Designing a minibinder against a DUF1579 domain-containing protein

The target is a DUF1579 domain-containing protein from Sphingomonadaceae.

Target sequence: MAASTDAHCAEQPSSPVPPSVMVLEGCWEGSGDVTGKPVALAVNAYLIVQGAMLAIEAVSSAIDDPDDQYAAHLVFGGTGKQSGPKADQIVGYWADSFGGAFAAPGRGIGSADGIEMTYQYSDNAFVNRWRISGDRLTWQIAARDRKGVEKPFASYVLHKAACGS

Starting binder sequence: DKKVKKFRRFMRFNFRFTLINEAGLDDDDADELMEKLADLYMDAKDKNDEDEFLDDARDLLKEYLGDDFDDEIEDFLDKLKKFFESN

Predicted structure:
């Protein structure tokens, strides 16, 4: 393999957050659809807990009713492995504005351009697919029934935005 | 108001998929059931009467889903209980 690496850039510390998750870092804005309802969405993704995990704050409102709001706080981390099959594994949590009783753990896998996370609930699972292409971020959620059949639940298209104010 | 909007969103996020894909309701019946549950929620929340809410919700879910979905109904009631207590 003739791939060029920076042989003396020793500034690269080991990161417990997989590179596939780190591509989400930053601020993103856009719109989407949740169960047929158009929404505006803002995402802020940043490192927490001394860089061990990445958090995402997602805040949305219905385009036709700004008081119809929803918020989610997602947390992502890796296994701590730097190579091998577990290096791309992701663990996390989903917490949202419905309350702490509904918080759920998630598990997933990363790739060069995004991540797939599954959050298992008693009656179904939600499969989250985050993908990056340039300044465009897509976030798609499918509901998966007990038979493994997936139906669309939510879909968002986001673009890189300035953080803050 | 904001409480009922939050409850409706909760129903869309946590009930609608199962009502249609597991229990076999069409879109109109699922939406009708969810609005009737929202009415029960508002009334029971005004009275602060969780037991009445859950009893009435059980009857309503049974009416729409029938006898073949008792496990799903109990799961729905567990979610409604958690929502009522948290919101």
């Amino acid at each position: 393999m003739a791939a060029s690496t920076d042989a003396h850039c020793a500034e690269q510390p080991s990161s417990p957050v997989p590179p596939s998750v780190m591509v989400l870092e930053g601020c993103w804005e856009g719109s989407g659809d949740v169960t047929g309802k158009p929404v505006a969405l803002a995402v802020n993704a940043y490192l927490i807990v001394q860089g061990a995990m990445l958090a995402i704050e997602a805040v949305s409102s219905a385009i036709d009713d700004p008081d119809d709001q929803y918020a989610a706080h997602l947390v992502f981390g890796g296994t701590g492995k730097q190579s091998g099959p577990k290096a791309d594994q992701i663990v996390g949590y989903w917490a949202d504005s419905f309350g702490g009783a509904f918080a759920a753990p998630g598990r997933g896998i990363g790739s060069a351009d995004g991540i797939e996370m599954t959050y298992q609930y008693s009656d179904n699972a939600f499969v989250n697919r985050w993908r990056i292409s340039g300044d465009r971020l897509t976030w798609q959620i499918a509901a998966r029934d007990r038979k493994g059949v997936e139906k669309p639940f939510a879909s968002y298209v986001l673009h890189k935005a300035a953080c803050g104010s | 108001d904001k409480k009922v909007k939050k409850f409706r969103r909760f129903m869309r996020f946590n009930f609608r998929f199962t009502l249609i894909n597991e229990a076999g309701l069409d879109d109109d019946d699922a939406d009708e059931l969810m609005e009737k549950l929202a009415d029960l929620y508002m009334d029971a929340k005004d009275k602060n009467d969780e037991d009445e809410f859950l009893d009435d919700a059980r009857d309503l879910l049974k009416e729409y889903l029938g006898d073949d979905f008792d496990d799903e109904i109990e799961d729905f009631l567990d979610k409604l209980k958690k929502f009522f207590e948290s919101n």

Every structure and outcome described here is a computed prediction, and none is an assay measurement.

In the first round, the starting binder is the template, the best design so far. Is the F17Y/E22K variant predicted to hold onto the target as well as the template does?

Result: No, far less well, and no reliable binding pose emerges. In the template, F17 on binder helix 1 rests against target N124, A143, R144, D145 and K151, while binder E22 sits near the like-charged target D145. Lysine should ease that repulsion, so suspicion falls on tyrosine's added hydroxyl, though the effects cannot be separated.

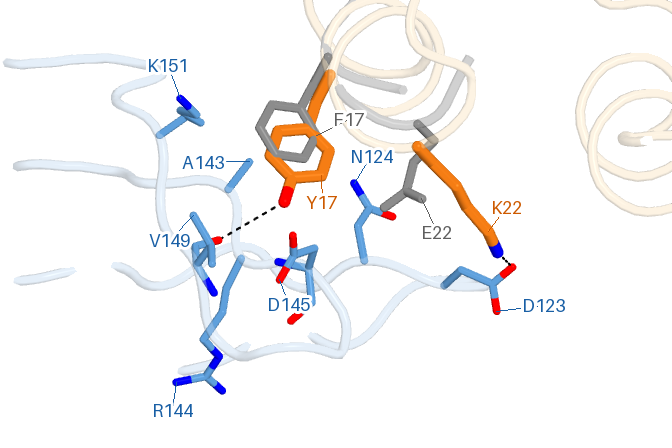
F17Y/E22K near target N124, D145 and K151, with old side chains in gray, new ones in orange and target residues in blue. Dashes in these pictures mark polar contacts in a single prediction; a bond that most other predictions lack is treated as absent in the text.

Is K6T/F17Y/F83L predicted to bind better than the template, worse or the same?

Result: Far worse, again without a dependable pose. Binder K6 normally hydrogen-bonds to the backbone of target S97 and lies against F98, and F83 on binder helix 4 touches target F102. Shorter replacements may not reach these partners. F17Y recurs, but its companions leave its role uncertain.

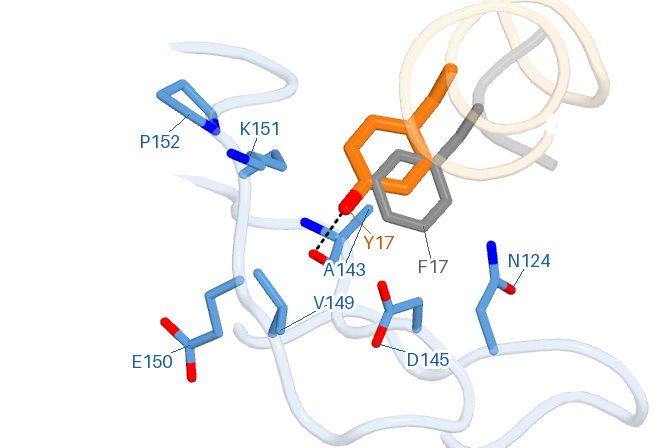
F17Y beside target N124, A143, D145 and K151.

Is predicted binding impaired by K5R/E22Y?

Result: Yes, severely. Binder R5 lies against target D67 and D68 but lacks the lysine's salt bridge to D65. Binder Y22 hydrogen-bonds to target N124 and leans on D145 and K151, while binder F17 loses N124, R144 and D145. The tyrosine may be competing for F17's surface.

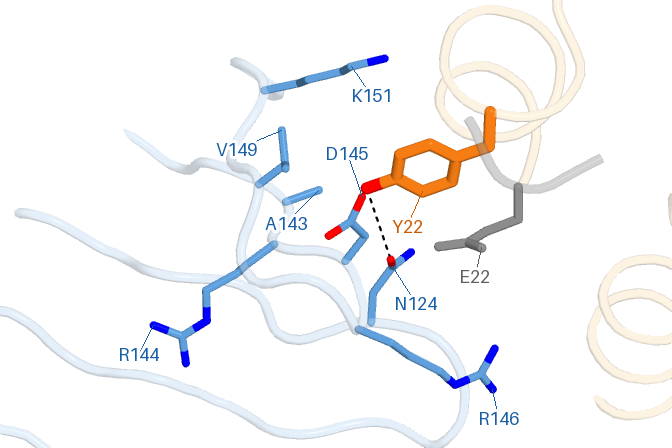
E22Y near target N124, D145 and K151.

According to the model, is K6N harmful or helpful?

Result: Harmful, apparently. Binder N6 only grazes target F98 and loses the hydrogen bond to the S97 backbone. Lysine offers a long hydrocarbon stem for the ring and an amine for the backbone, and asparagine seems too short to do both jobs.

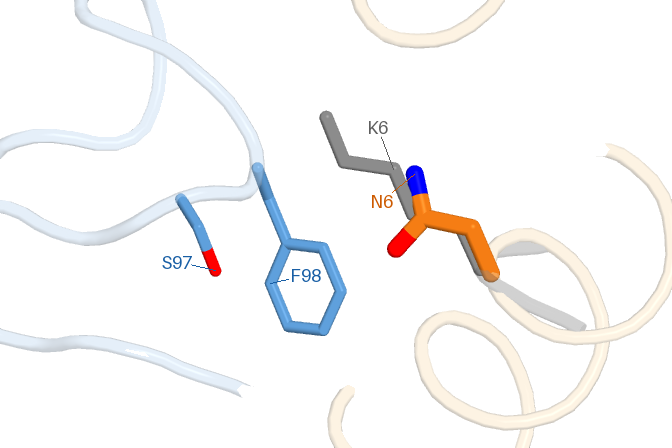
K6N beside target S97 and F98.

How would R12D/S86Q change the predicted interaction with the target?

Result: It would strengthen it, and this variant becomes the template. Binder R12 paired with target D68 but sat near the positive K37, whereas D12 forms a salt bridge with K37. On binder helix 4, S86 hardly reached the target. The longer Q86 settles against target G99 and A101, and its amide hydrogen-bonds to the backbone of G100 and A101. Either mutation could account for the gain.

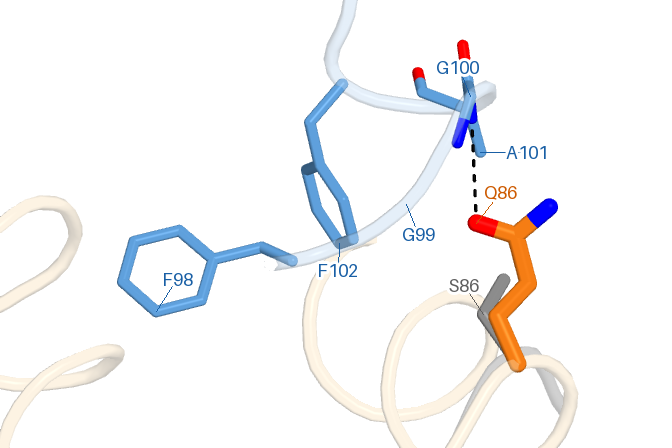
S86Q along the target loop from F98 to F102.

Assuming the D75N/F83H variant were built, would it be expected to beat the template at binding?

Result: Probably not; it would fall far short, and the model cannot place it reliably. Binder D75 hydrogen-bonds to target S122 but lies near the negative D123, so removing its charge looks harmless. A polar histidine in place of binder F83, against the hydrophobic target F102, is the likelier cause.

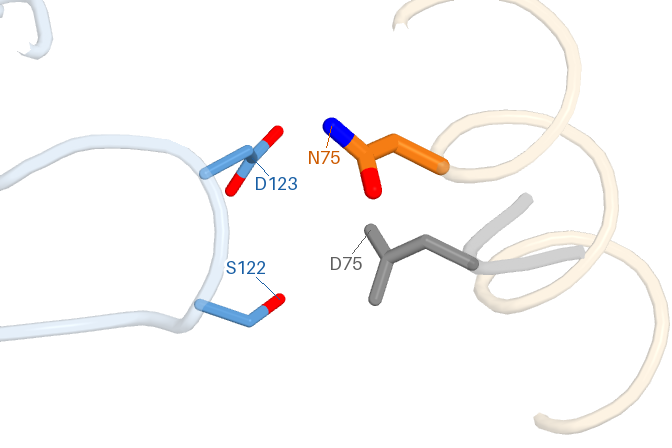
D75N beside target S122 and D123.

Does the modelled F13Y/A44G/Q86A variant still grip the target as well as before?

Result: No, it holds on less well. Y13 on binder helix 1 still meets target V34, Y70 and F98 but loses F153. Binder A86 cannot make glutamine's hydrogen bonds to the target backbone. Binder position 44 has no lasting target contact, although glycine could loosen helix 2. The loss cannot be assigned to any one mutation.

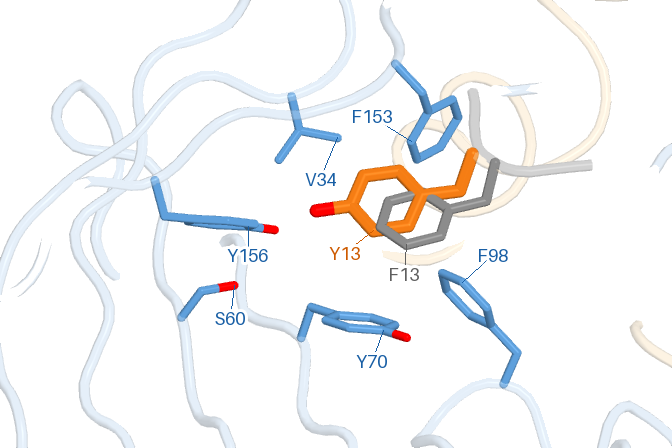
F13Y among target V34, Y70, F98 and F153.

Is D70K computed to be better, worse or the same for binding?

Result: About the same, so the template stays. Position 70 on binder helix 4 makes no sustained target contact with either side chain, which probably explains why reversing its charge matters so little.

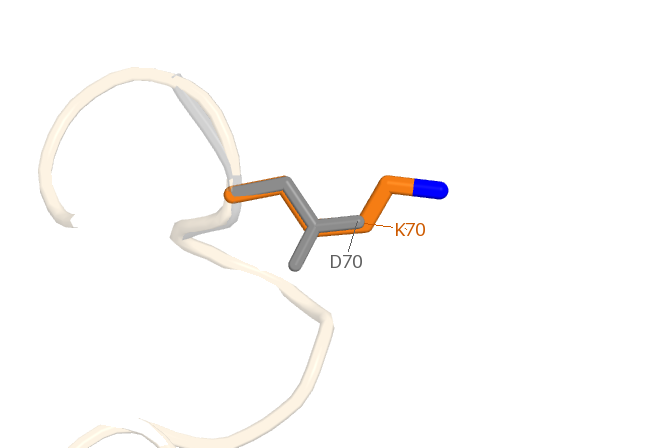
D70K, with no target residue close enough to be drawn.

Is binding expected to be impaired by K5M/F13Q?

Result: Yes, greatly, and no trustworthy pose is found. Methionine cannot keep binder K5's salt bridge to target D65. Glutamine puts a polar amide where binder F13 nestles among target V34, Y70, F98 and F153, a patch that should prefer a ring. Both changes may contribute.

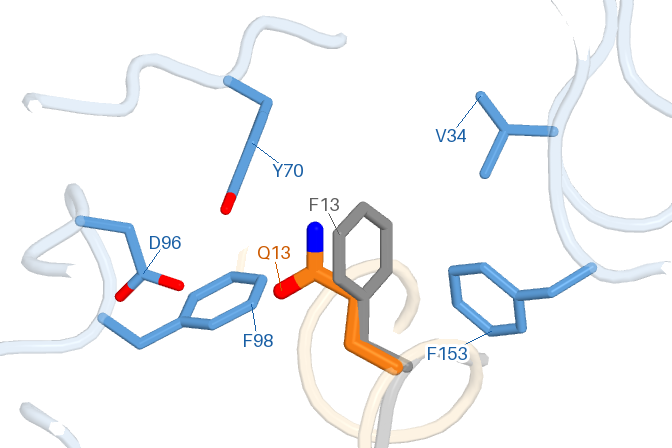
F13Q, with the variant laid onto the earlier design's pose, near target V34, Y70, F98 and F153.

Is R9A predicted to be harmful or helpful?

Result: Very harmful, apparently. A9 on binder helix 1 still touches target F98, but the arginine's salt bridge to target D68 is gone. With only this mutation made, the loss points to a need for a long, positive side chain here.

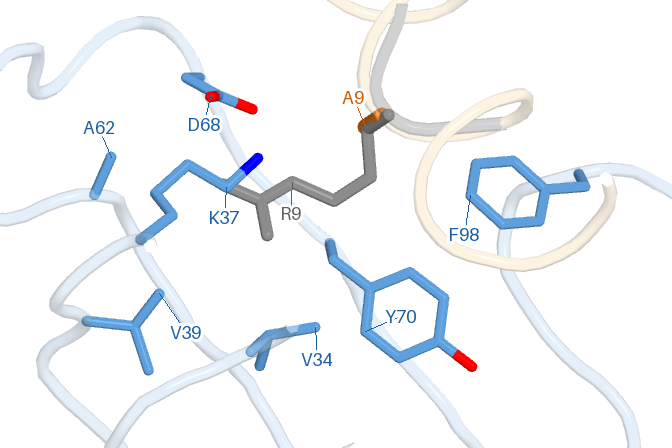
R9A near target D68, Y70 and F98.

How would K5R/D75Y/F83W change the modelled interaction?

Result: It would weaken it greatly. Binder R5 keeps the salt bridge to target D65, Y75 lies against target S122 and D123 without the old hydrogen bond, and W83 reaches target F98 as well as F102. Meanwhile, binder K6 loses its bond to target S97, and binder K79 its salt bridge to target D123. The bulkier side chains may push their neighbours out of position.

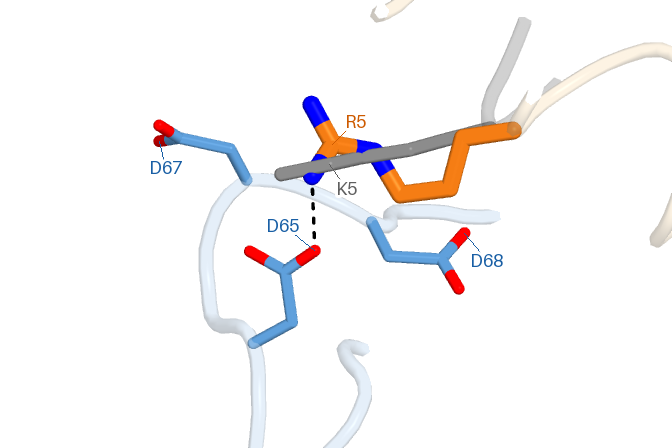
K5R beside target D65, D67 and D68.

If F13Y/M34F were built, would it be predicted to outdo the template?

Result: Probably not; they would be about even, and the template stays. Binder Y13 retains target V34, Y70, F98 and F153, while position 34 on binder helix 2 stays out of steady contact. Tyrosine thus seems tolerable at 13, which suggests that Q86A or A44G lay behind the earlier F13Y/A44G/Q86A loss.

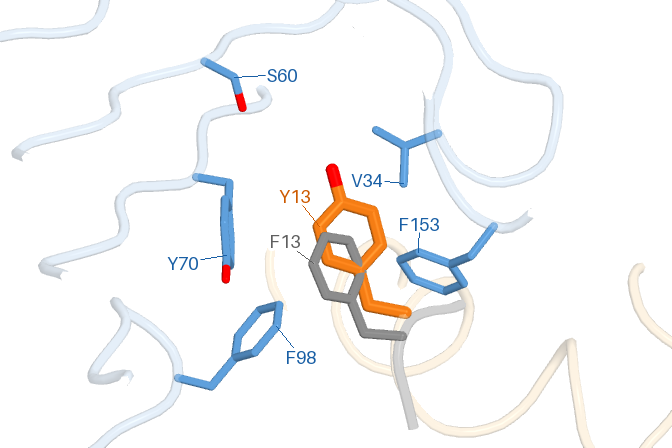
F13Y near target V34, Y70, F98 and F153.

Is I20E/E72I/D75S expected to hold the target as well as before?

Result: Yes, and even better, so it becomes the template. On binder helix 1, E20 forms a salt bridge to target K151, where isoleucine had no stable contact. Binder S75 hydrogen-bonds to target S122 and D123 without aspartate's repulsion. Binder I72 gives up a salt bridge to target R146, and binder D12 loses its own to K37. The improved charge matching at 20 and 75 plausibly outweighs these losses.

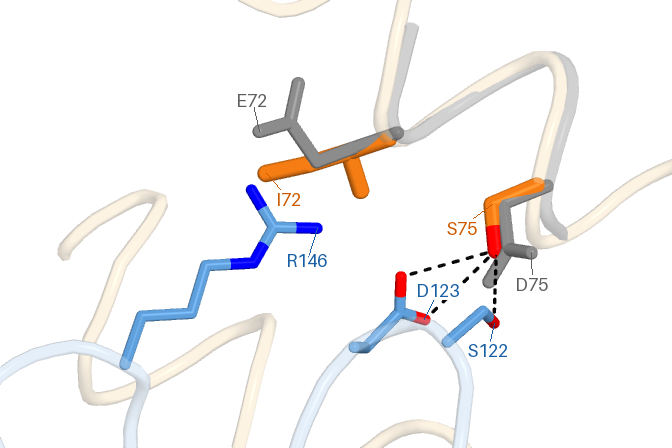
D75S and E72I near target S122, D123 and R146.

Is S75R better, worse or the same in predicted binding?

Result: About the same, and serine stays. Binder R75 trades serine's hydrogen bonds for a salt bridge to target D123, but also approaches the positive target R146. Attraction and repulsion may roughly cancel.

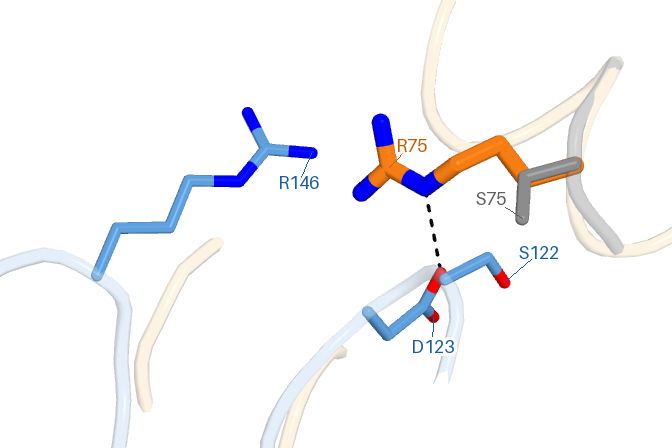
S75R near target S122, D123 and R146.

Does the model find binding impaired by F10I/N87L?

Result: Yes, badly, with no credible pose. F10 on binder helix 1 lies against target F98 and F102, and branched isoleucine may fit those rings poorly. At the binder's end, N87 hydrogen-bonds to the backbone of target F98, which a leucine side chain cannot do. Either change could be responsible.

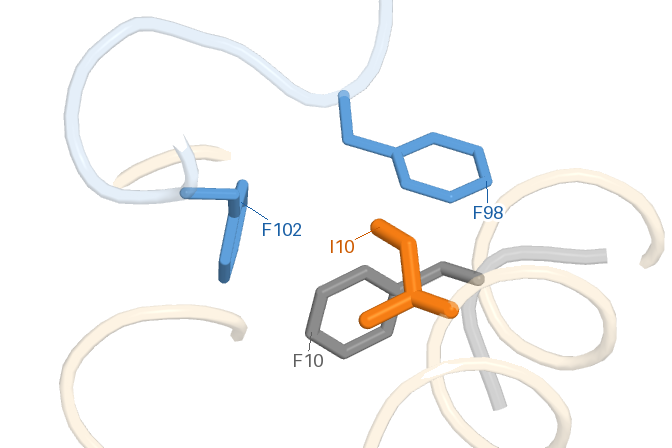
F10I beside target F98 and F102.

Is N14H harmful or helpful in the predictions?

Result: Helpful, apparently, and it joins the template. N14 on binder helix 1 only brushed target F98, whereas histidine sits against F98, F102 and Y121. Neighbouring binder F13 exchanges target V34 and Y70 for W94, Y121 and F126. The new ring seems to fill a gap in this aromatic cluster.

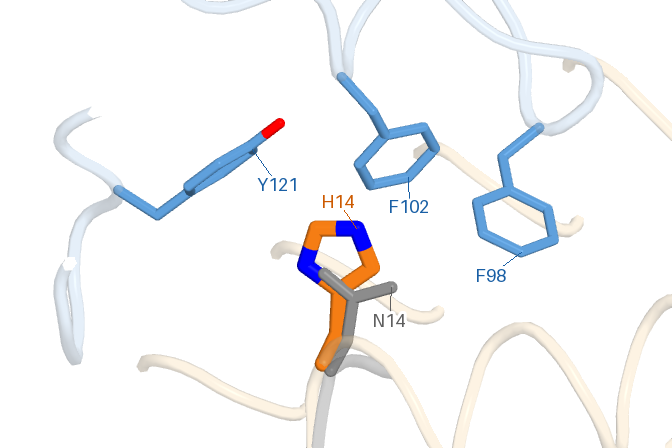
N14H among target F98, F102 and Y121.

How would K6E/F13E/S75E change the computed interaction?

Result: It would weaken it drastically, leaving no reliable pose and the template unchanged. Glutamate lacks the amine that binder K6 offers to the backbone of target S97. At binder position 13 it would bury a charge among aromatic rings, and at 75 it would return a negative charge beside target D123. Any of these could hurt.

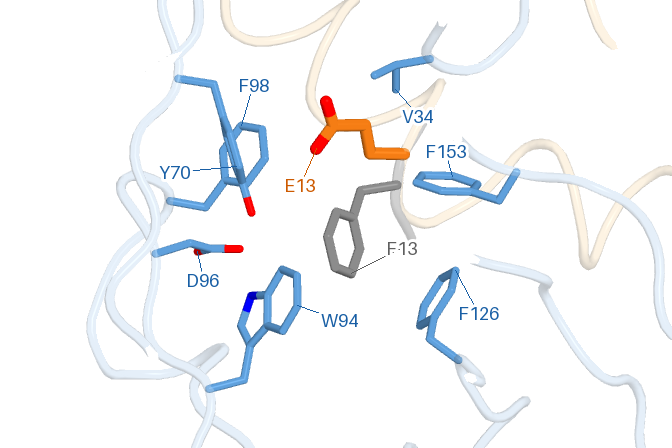
F13E near target W94, D96, F98, F126 and F153.

The best design overall carries R12D/N14H/I20E/E72I/D75S/S86Q. It is predicted to bind far better than the starting binder, and its interface is modelled with confidence.

Final binder sequence: DKKVKKFRRFMDFHFRFTLENEAGLDDDDADELMEKLADLYMDAKDKNDEDEFLDDARDLLKEYLGDDFDDIIESFLDKLKKFFEQN

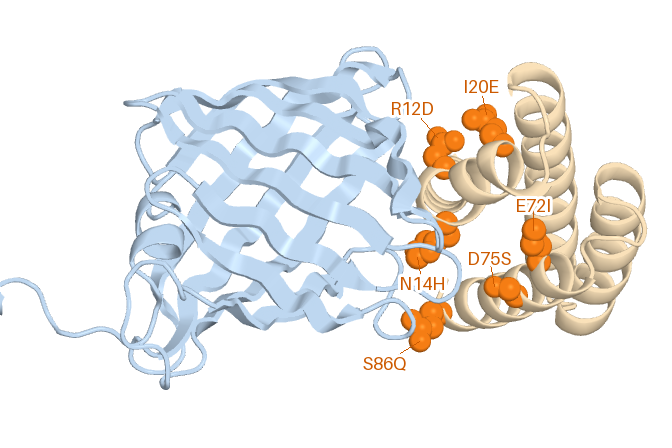
The final complex, with the target in pale blue, the binder in pale orange and side chains that differ from the start as orange spheres.

The predictions favor a binder that covers the target's aromatic patch of W94, F98, F102, Y121, F126 and F153 with rings. Binder F10, F13, H14 and F83 do this, with tyrosine apparently acceptable at 13, while binder F17 covers the adjoining surface around target A143 and K151. Of these positions, only 14 is tested alone.

Around that core, the predictions favor long, positive side chains: binder R9 for target D68, K6 for the S97 backbone and F98, and, less directly supported, K5 for D65 and K79 for D123. They also favor an acid at binder position 20 facing target K151, serine or arginine at 75 beside target D123, and amides at 86 and 87 for the backbone of the target loop from F98 to A101.

The clearest things to avoid are the shortening mutations R9A and K6N. Variants that replace binder F10, F17 or F83, or put glutamine or glutamate at 13, are also predicted to bind far worse, though each carries other mutations that may share the blame.